Substitutions in a nanobody against a FeoA-like domain

The target is a ferrous iron transporter FeoA-like domain-containing protein from Thermofilaceae, and the sequence used may be just one domain of it. The site combines a hydrophobic patch, where a strand runs into a helix, with neighbouring loops and an arginine-bearing helix. The binder is a 124-residue nanobody (VHH), numbered sequentially rather than by an antibody scheme.

Target sequence: MALSNRIPLLFAKPGSRVKVISFEGGRGSMRRLFELGVVPGEELRVVFNNAGPIVVERSGTRIAIGRGLAARIIVEVIE

Starting binder: QVQLQESGGGLVQAGGSLKLSCTASGLDNSDYLEGWFRQIARKKREFVASILSDGGIKNYLDSVKGRFIISRDDAKNTLYLQMNSLKPEDTAVYYCAAVPLRDRYSFGVRHMYWGQGTQVTVSS

Here is the predicted structure of the unmutated complex.
Amino acid sequence: MALSNRIPLLFAKPGSRVKVISFEGGRGSMRRLFELGVVPGEELRVVFNNAGPIVVERSGTRIAIGRGLAARIIVEVIE
Amino acid sequence: QVQLQESGGGLVQAGGSLKLSCTASGLDNSDYLEGWFRQIARKKREFVASILSDGGIKNYLDSVKGRFIISRDDAKNTLYLQMNSLKPEDTAVYYCAAVPLRDRYSFGVRHMYWGQGTQVTVSS
Repeated sequence: MALSNRIPLLFAKPGSRVKVISFEGGRGSMRRLFELGVVPGEELRVVFNNAGPIVVERSGTRIAIGRGLAARIIVEVIE
Repeated sequence: QVQLQESGGGLVQAGGSLKLSCTASGLDNSDYLEGWFRQIARKKREFVASILSDGGIKNYLDSVKGRFIISRDDAKNTLYLQMNSLKPEDTAVYYCAAVPLRDRYSFGVRHMYWGQGTQVTVSS
């Protein structure tokens, strides 16, 4: 796995598996992500990334993440 | 029709600098996440740097952090990548990319827009 696979979630292709690395944003956004289980170390699969909210799958459950928020979530692409 | 056009590539010796430009046309007035990717021969395209169109948040590939600077000129609708202290391993075709931040349910909206690429070659 290359060190170069860290990208904003909004750049991730549908079908990608990713690991949450960090988030750049305010405490309110952090709390929202924590409540959704989207925290550093968590693995997600990108289900949809098109014109609307990013849909990811976490442990079999689908979660919709707004595009502005997804642009601030840094993930490592693991396939 | 959205078009992204890179320029500024070329041949440079190790330790040198280049500044890449990406001029966009056809983008609406919404905010975008913009970035640079590169493709080293026989490898998958890899992320290099990104910037939110409001100029706030920048992210970099670890191996280029401190050497490359992403920036934007809103008046010219142009994205830049200043590449300093270039190494032979930076040799690649560099692509700019843009992704809308707003939900856009209009017909024909794409997840990501790409430029055609510009070659950067760093010799020993």

Nothing here is measured in a lab: structures and outcomes alike come from computer prediction. A script chooses the substitutions, and each mutant is compared with the parent sequence, meaning the best design so far.

Q: The binder's His111, in CDR3, rests against target Asn49 and forms hydrogen bonds with it, including to its backbone. Could His111Gly cost the binder some grip?

A: No, the predicted grip stays about the same, and the parent is kept. Gly111 only grazes target Arg67, so the Asn49 bonds seem to add little net benefit.

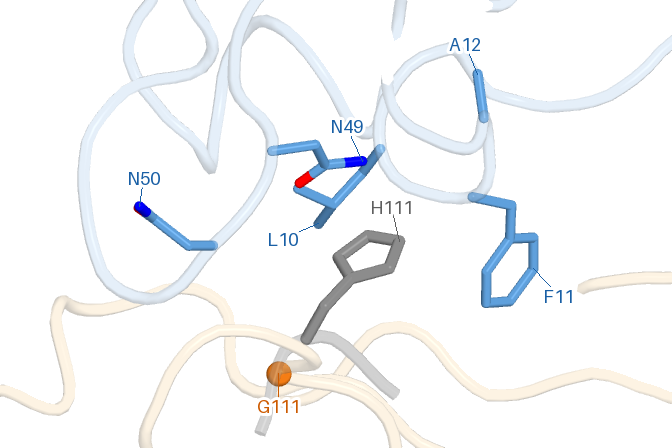
His111Gly near target Asn49 and Asn50, with the old side chain gray, the new residue orange and target residues blue. In every panel, a dashed line is a polar contact in that particular model; the discussion ignores those that don't recur across predictions.

Q: In CDR3, Arg102 brushes target Ala51 and Arg67, while Arg104 makes a backbone-to-backbone hydrogen bond with Ala51. A colleague expects Arg102Ser with Arg104Tyr to bind more poorly than the parent. Do you agree?

A: Yes, predicted binding is poorer, and the mutant cannot be placed reliably on the target. Replacing two long, charged side chains may reshape the loop, but neither substitution can be singled out.

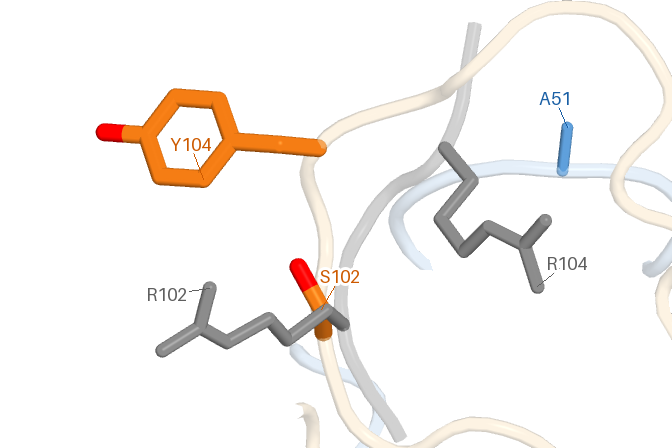
Arg102Ser and Arg104Tyr with target Ala51.

Q: The backbone of CDR3 Pro100 hydrogen-bonds to target Arg67, and His111 bonds to Asn49. What do you predict for target engagement with Pro100Ser plus His111Gly?

A: Probably much weaker engagement, with no dependable model of the complex. His111Gly alone is neutral in this parent, which points to Pro100Ser or the combination. Proline restricts the backbone and may hold it ready for Arg67.

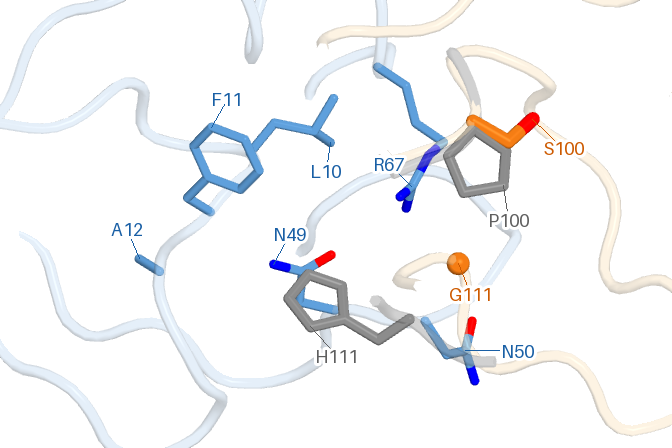
Pro100Ser and His111Gly with target Asn49, Asn50 and Arg67.

Q: Asn59, in CDR2, lies against target Ile74. Would Asn59Gly be preferred over the parent?

A: No, the parent is predicted to bind far better, and the mutant's position is uncertain. Glycine removes the side chain that covers Ile74 and may also loosen the binder's strand.

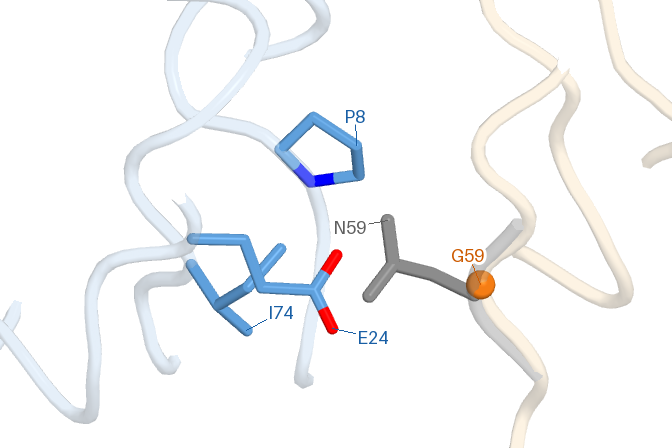
Asn59Gly laid onto the parent's pose, near target Pro8, Glu24 and Ile74.

Q: In CDR3, Val99 sits against target Leu10 and Phe11, and Tyr105 against Gly52. In what direction, if any, would Val99Ala with Tyr105Ile move binding?

A: Upward, by prediction, and this mutant becomes the parent. Ala99 keeps both contacts, while Ile105 only skims Gly52. Binder Leu101 now meets target Gly68 and forms a backbone-to-backbone hydrogen bond with it, and the His111 backbone bonds to Arg67. The salt bridge from framework Lys44 to target Glu79 is lost. Smaller side chains may let CDR3 settle closer, though the credit belongs to the pair.

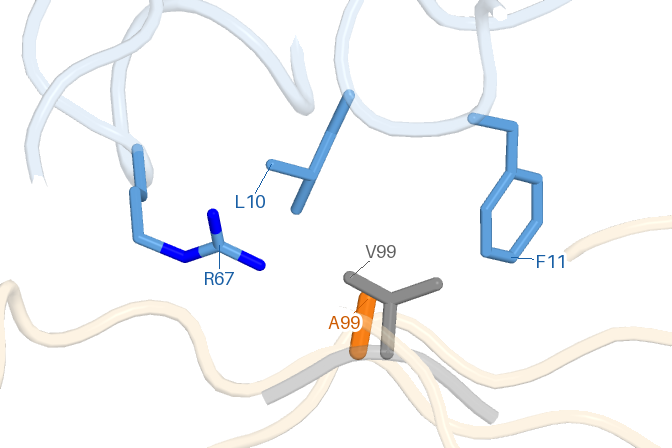
Val99Ala with target Leu10, Phe11 and Arg67.

Q: In CDR1, Leu33 nestles among target Pro8, Leu10, Phe11 and Ala71, and Glu34 just reaches Phe11. Could Leu33Met with Glu34Asp loosen the grip?

A: Yes, the predicted grip loosens. Both positions keep their partners, but binder Ile57 loses contact with target Arg72, and Leu101 no longer rests on Gly68. A small shift in seating is plausible, though this mutant cannot show which substitution causes it.

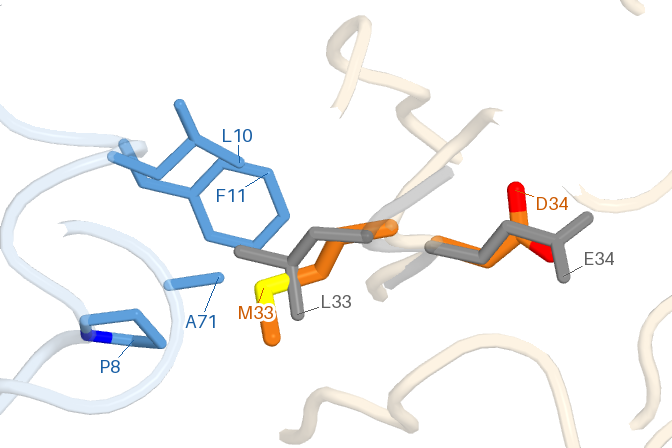
Leu33Met and Glu34Asp with target Pro8, Leu10, Phe11 and Ala71.

Q: His111 now touches target Asn49 and Asn50, bonds to the Asn49 backbone, and uses its own backbone to bond with Arg67. Is a colleague right to expect poorer binding from His111Gly in this parent?

A: No, it is predicted to bind more strongly and becomes the parent. Gly111 keeps the Arg67 bond, while the asparagine contacts go, as does Ile57's contact with Arg72. The same substitution is neutral in the starting design, so context matters. Perhaps shedding the ring helps only once this backbone engages Arg67.

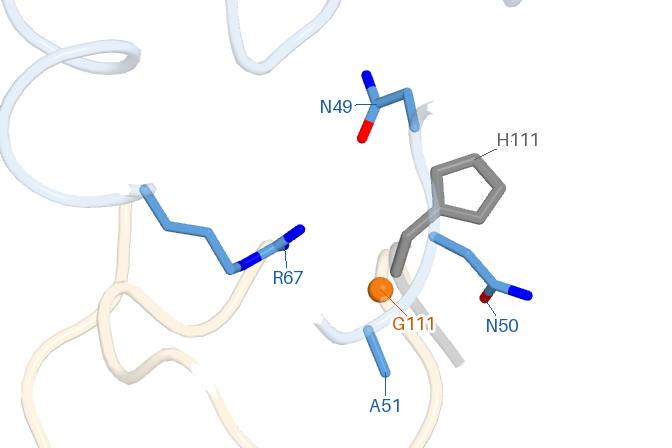
His111Gly with target Asn49, Asn50, Ala51 and Arg67.

Q: The binder's Ser50, in CDR2, lightly contacts target Pro8 and Phe11. What consequence do you predict for Ser50Tyr?

A: Probably weaker engagement. Tyr50 lies against Pro8 and Ile74, and CDR3 gains contacts with target Gly52 and Asn50. However, framework Phe47 loses Pro8 and Phe11, and Asn59 loses Ile74. The large ring appears to displace neighbours that already cover this surface well.

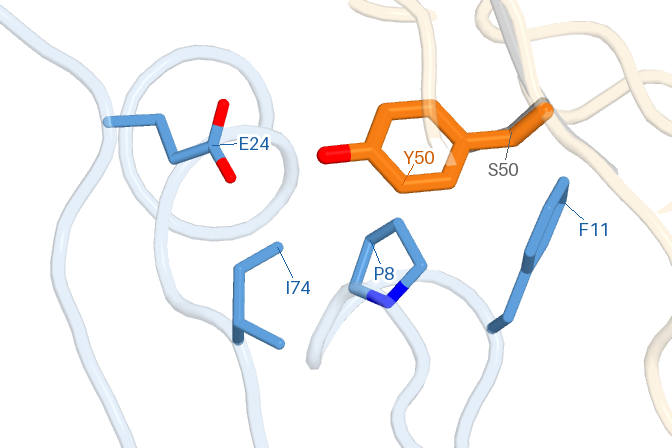
Ser50Tyr with target Pro8, Phe11, Glu24 and Ile74.

Q: CDR3 Arg102 makes only glancing contact with target Ala51 and Arg67. Would Arg102Ser alone be preferred over the parent?

A: Yes, it is predicted to bind better and becomes the parent. Ser102 hardly meets Arg67, but Ile105 settles against Gly52 and the Gly111 backbone gains a hydrogen bond to Asn50. Removing a bulky positive group near Arg67 may ease the loop's approach. This casts suspicion on Arg104Tyr in the earlier pair, although that parent differs.

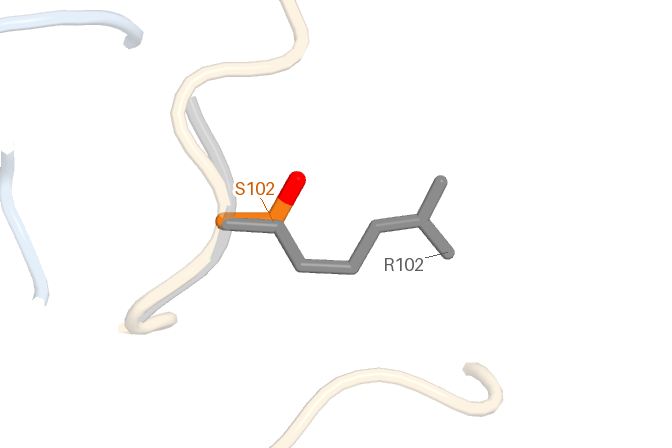
Arg102Ser, with no target residue close enough to be drawn.

Q: Leu33 still contacts target Pro8, Leu10, Phe11 and Ala71. Which way, if any, would Leu33Met alone move binding?

A: Downward, according to the prediction. Met33 reaches the same residues, but Leu101 again stops resting on Gly68. Methionine is also hydrophobic, so the likely difference is shape: a longer, unbranched chain may fit less snugly than leucine.

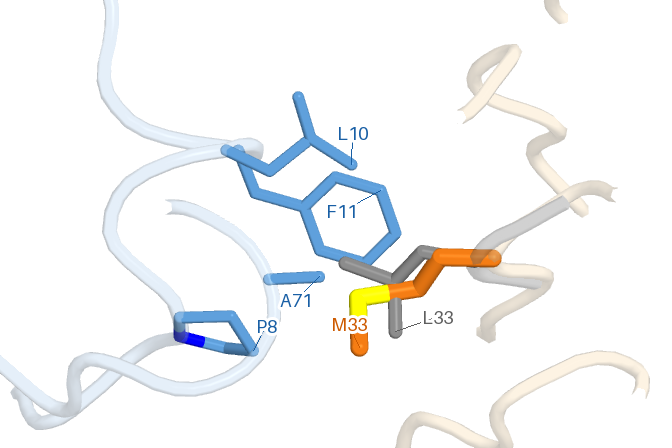
Leu33Met with target Pro8, Leu10, Phe11 and Ala71.

Q: Could Leu33Phe, which puts an aromatic ring in place of the leucine at that same patch, cost the binder some grip?

A: Yes, the predicted grip loosens greatly, and no trustworthy binding arrangement emerges. A broad, rigid ring probably overfills the space. Together with the methionine mutant, this suggests that hydrophobicity alone is not enough here.

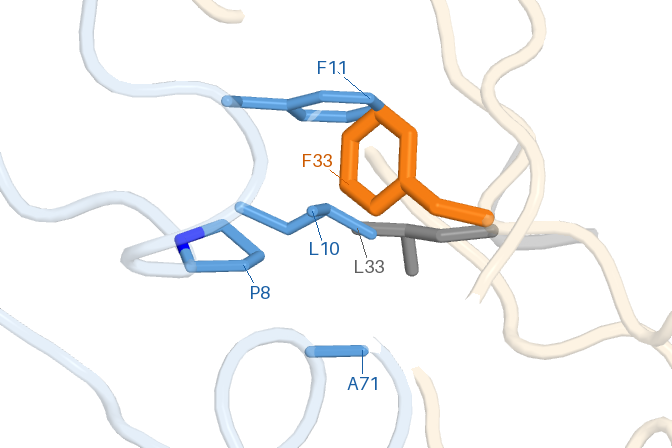
Leu33Phe laid onto the parent's pose, among target Pro8, Leu10, Phe11 and Ala71.

Q: Ile57, in CDR2, leans on target Glu24. A colleague thinks Ile57Val will bind more poorly than the parent. What is your opinion?

A: Predicted binding is comparable, so the parent stays. Val57 keeps the Glu24 contact, and isoleucine's extra carbon seems to add little beside this charged residue.

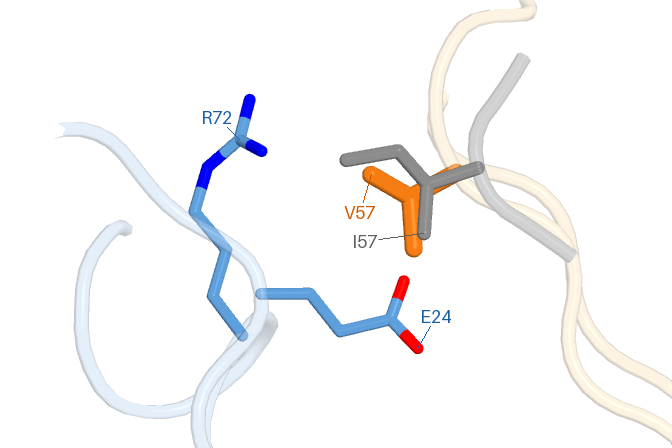
Ile57Val with target Glu24 and Arg72.

Q: CDR3 Val109 only skims target Ala51. What do you predict for engagement with Val109Ile?

A: Probably no change. Ile109 touches Ala51 just as faintly, so the added carbon apparently finds nothing useful to cover.

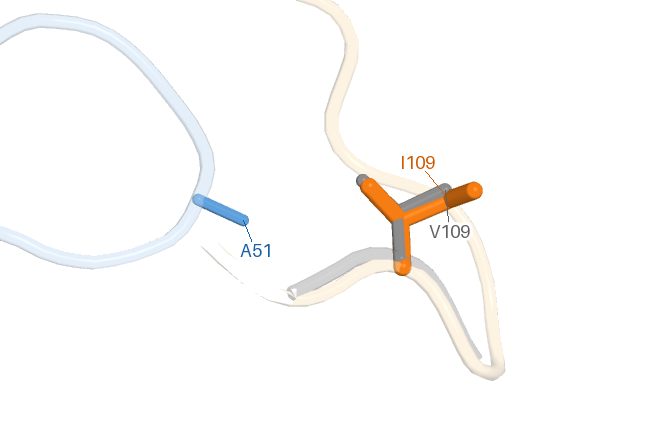
Val109Ile with target Ala51.

Q: Binder Ser50 has only slight contact with target Pro8 and Phe11. Would Ser50Gly be preferred over the parent?

A: No, the parent is predicted to bind far better, and the mutant has no reliable placement. Serine's faint contacts do not explain so large a loss. It may support the local structure, with glycine too flexible and tyrosine too bulky for the job.

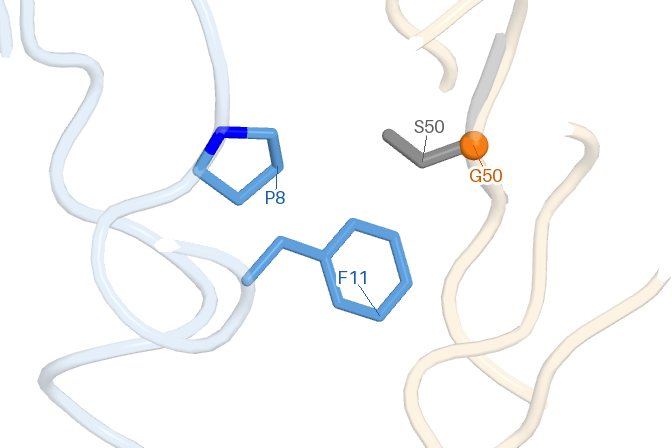
Ser50Gly laid onto the parent's pose, near target Pro8 and Phe11.

Q: CDR1 Glu34 grazes target Phe11, and CDR2 Ile57 rests against Glu24. In what direction, if any, would Glu34Met with Ile57Gly move binding?

A: Predicted binding stays put, and so does the parent. Met34 still grazes Phe11, the Gly57 backbone hydrogen-bonds to Glu24, and Leu101 no longer rests on Gly68. Gains and losses may cancel. That Leu101 contact also disappears in the Leu33Met mutants, so its loss need not mean a worse outcome.

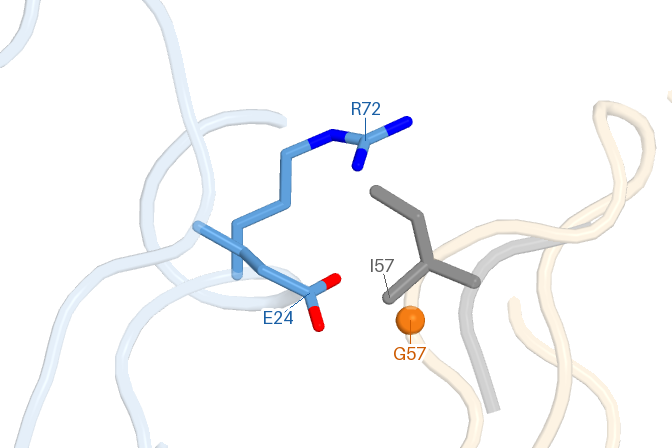
Ile57Gly with target Glu24 and Arg72.

Q: The backbone of CDR3 Gly111 hydrogen-bonds to target Asn50 and Arg67. Could Gly111Pro cost the binder some grip?

A: Yes, the predicted grip loosens. Pro111 keeps the Arg67 bond but merely touches Asn50, and Ile105 comes away from Gly52. Proline has no backbone NH to donate and restricts the loop's shape, either of which could explain the lost bond.

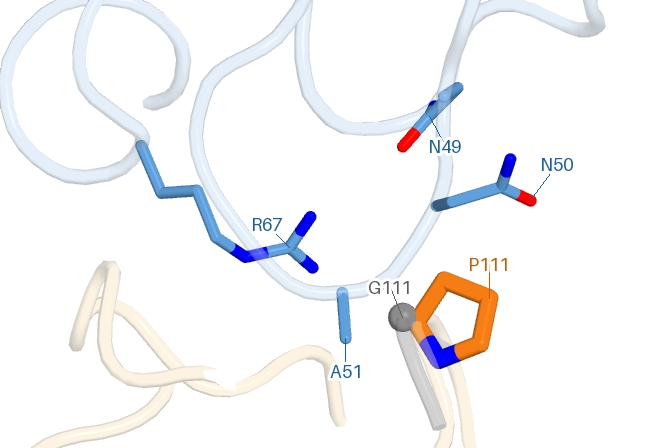
Gly111Pro with target Asn49, Asn50, Ala51 and Arg67.

Q: In CDR3, Asp103 lies against target Pro53, Gly66 and Arg67 and hydrogen-bonds to the Arg67 backbone, while Arg110 brushes Asn50 and Ala51. Is a colleague right that Asp103Ser with Arg110Tyr will bind more poorly?

A: Yes, predicted binding is far poorer. Ser103 contacts Gly52 instead, and Tyr110 lies against target Lys13 and Pro14. Leu101 loses its hold on Gly68, hydrogen bond included, and Ile105 leaves Gly52. The loop seems to rearrange. Aspartate's acidic group may anchor it near Arg67, but either substitution could be responsible.

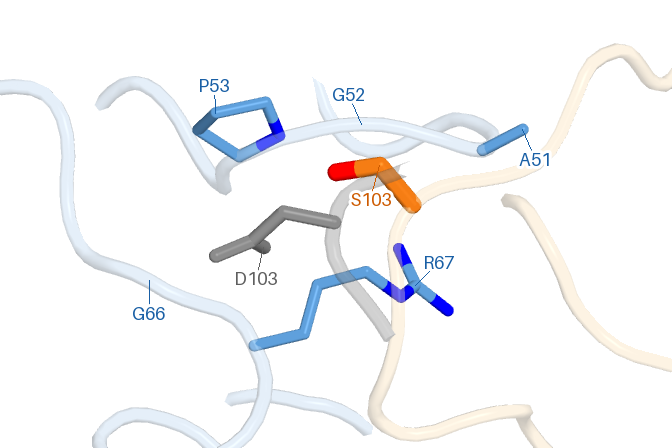
Asp103Ser with target Ala51, Gly52, Pro53, Gly66 and Arg67.

Q: CDR2 Ile57 still rests against target Glu24. What do you predict for Ile57Gly on its own?

A: Probably no change in engagement, and the parent is kept. Gly57 scarcely reaches Glu24. With valine and glycine both tolerated, this side chain appears to contribute little.

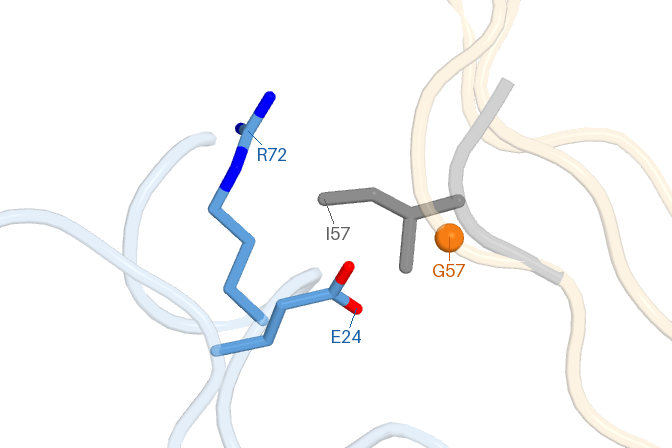
Ile57Gly with target Glu24 and Arg72.

The best design overall carries Val99Ala, Arg102Ser, Tyr105Ile and His111Gly, all in CDR3. It is predicted to bind far better than the starting design, and its interface is modelled with confidence.

Final binder: QVQLQESGGGLVQAGGSLKLSCTASGLDNSDYLEGWFRQIARKKREFVASILSDGGIKNYLDSVKGRFIISRDDAKNTLYLQMNSLKPEDTAVYYCAAAPLSDRISFGVRGMYWGQGTQVTVSS

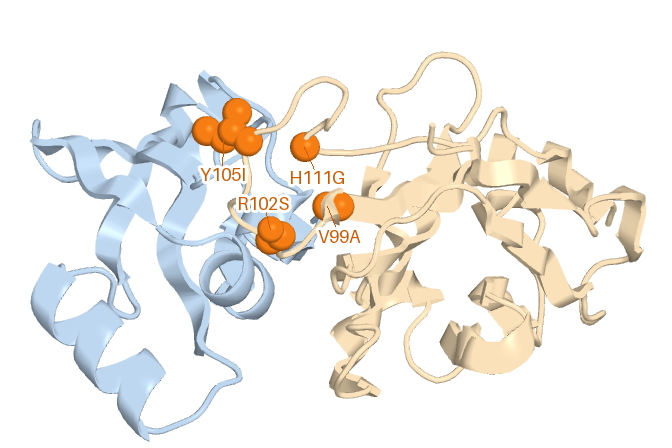
The final complex, with the target pale blue, the binder pale orange and the side chains that differ from the start as orange spheres.

So what does this target want? The predictions favor closely fitting nonpolar cover over target Ile7, Pro8, Leu10 and Phe11, supplied by binder Leu33, Phe37, Phe47, Ala99 and Met112. Leucine at 33 does better than methionine or phenylalanine. Nearby, they favor the small Ser50 and retaining Asn59, which in the final model contacts target Ile74 and hydrogen-bonds to Glu24. Binder Leu52 and Asp54 meet target Arg72, the latter through a salt bridge, though neither is tested by substitution.

Around target Asn50, Arg67 and Gly68, the predictions favor a CDR3 that approaches closely and bonds through its backbone at Pro100, Leu101 and Gly111, with Asp103 bonding to the Arg67 backbone. Serine at 102 and glycine at 111 suit this arrangement, as does the Ala99 and Ile105 pair. Positions 57 and 109 tolerate the changes tried. The predictions argue against glycine at 50 or 59, aromatic rings at 33 or 50, and proline at 111. They also suggest caution in replacing Pro100, Asp103, Arg104 or Arg110, although each is changed only as part of a pair.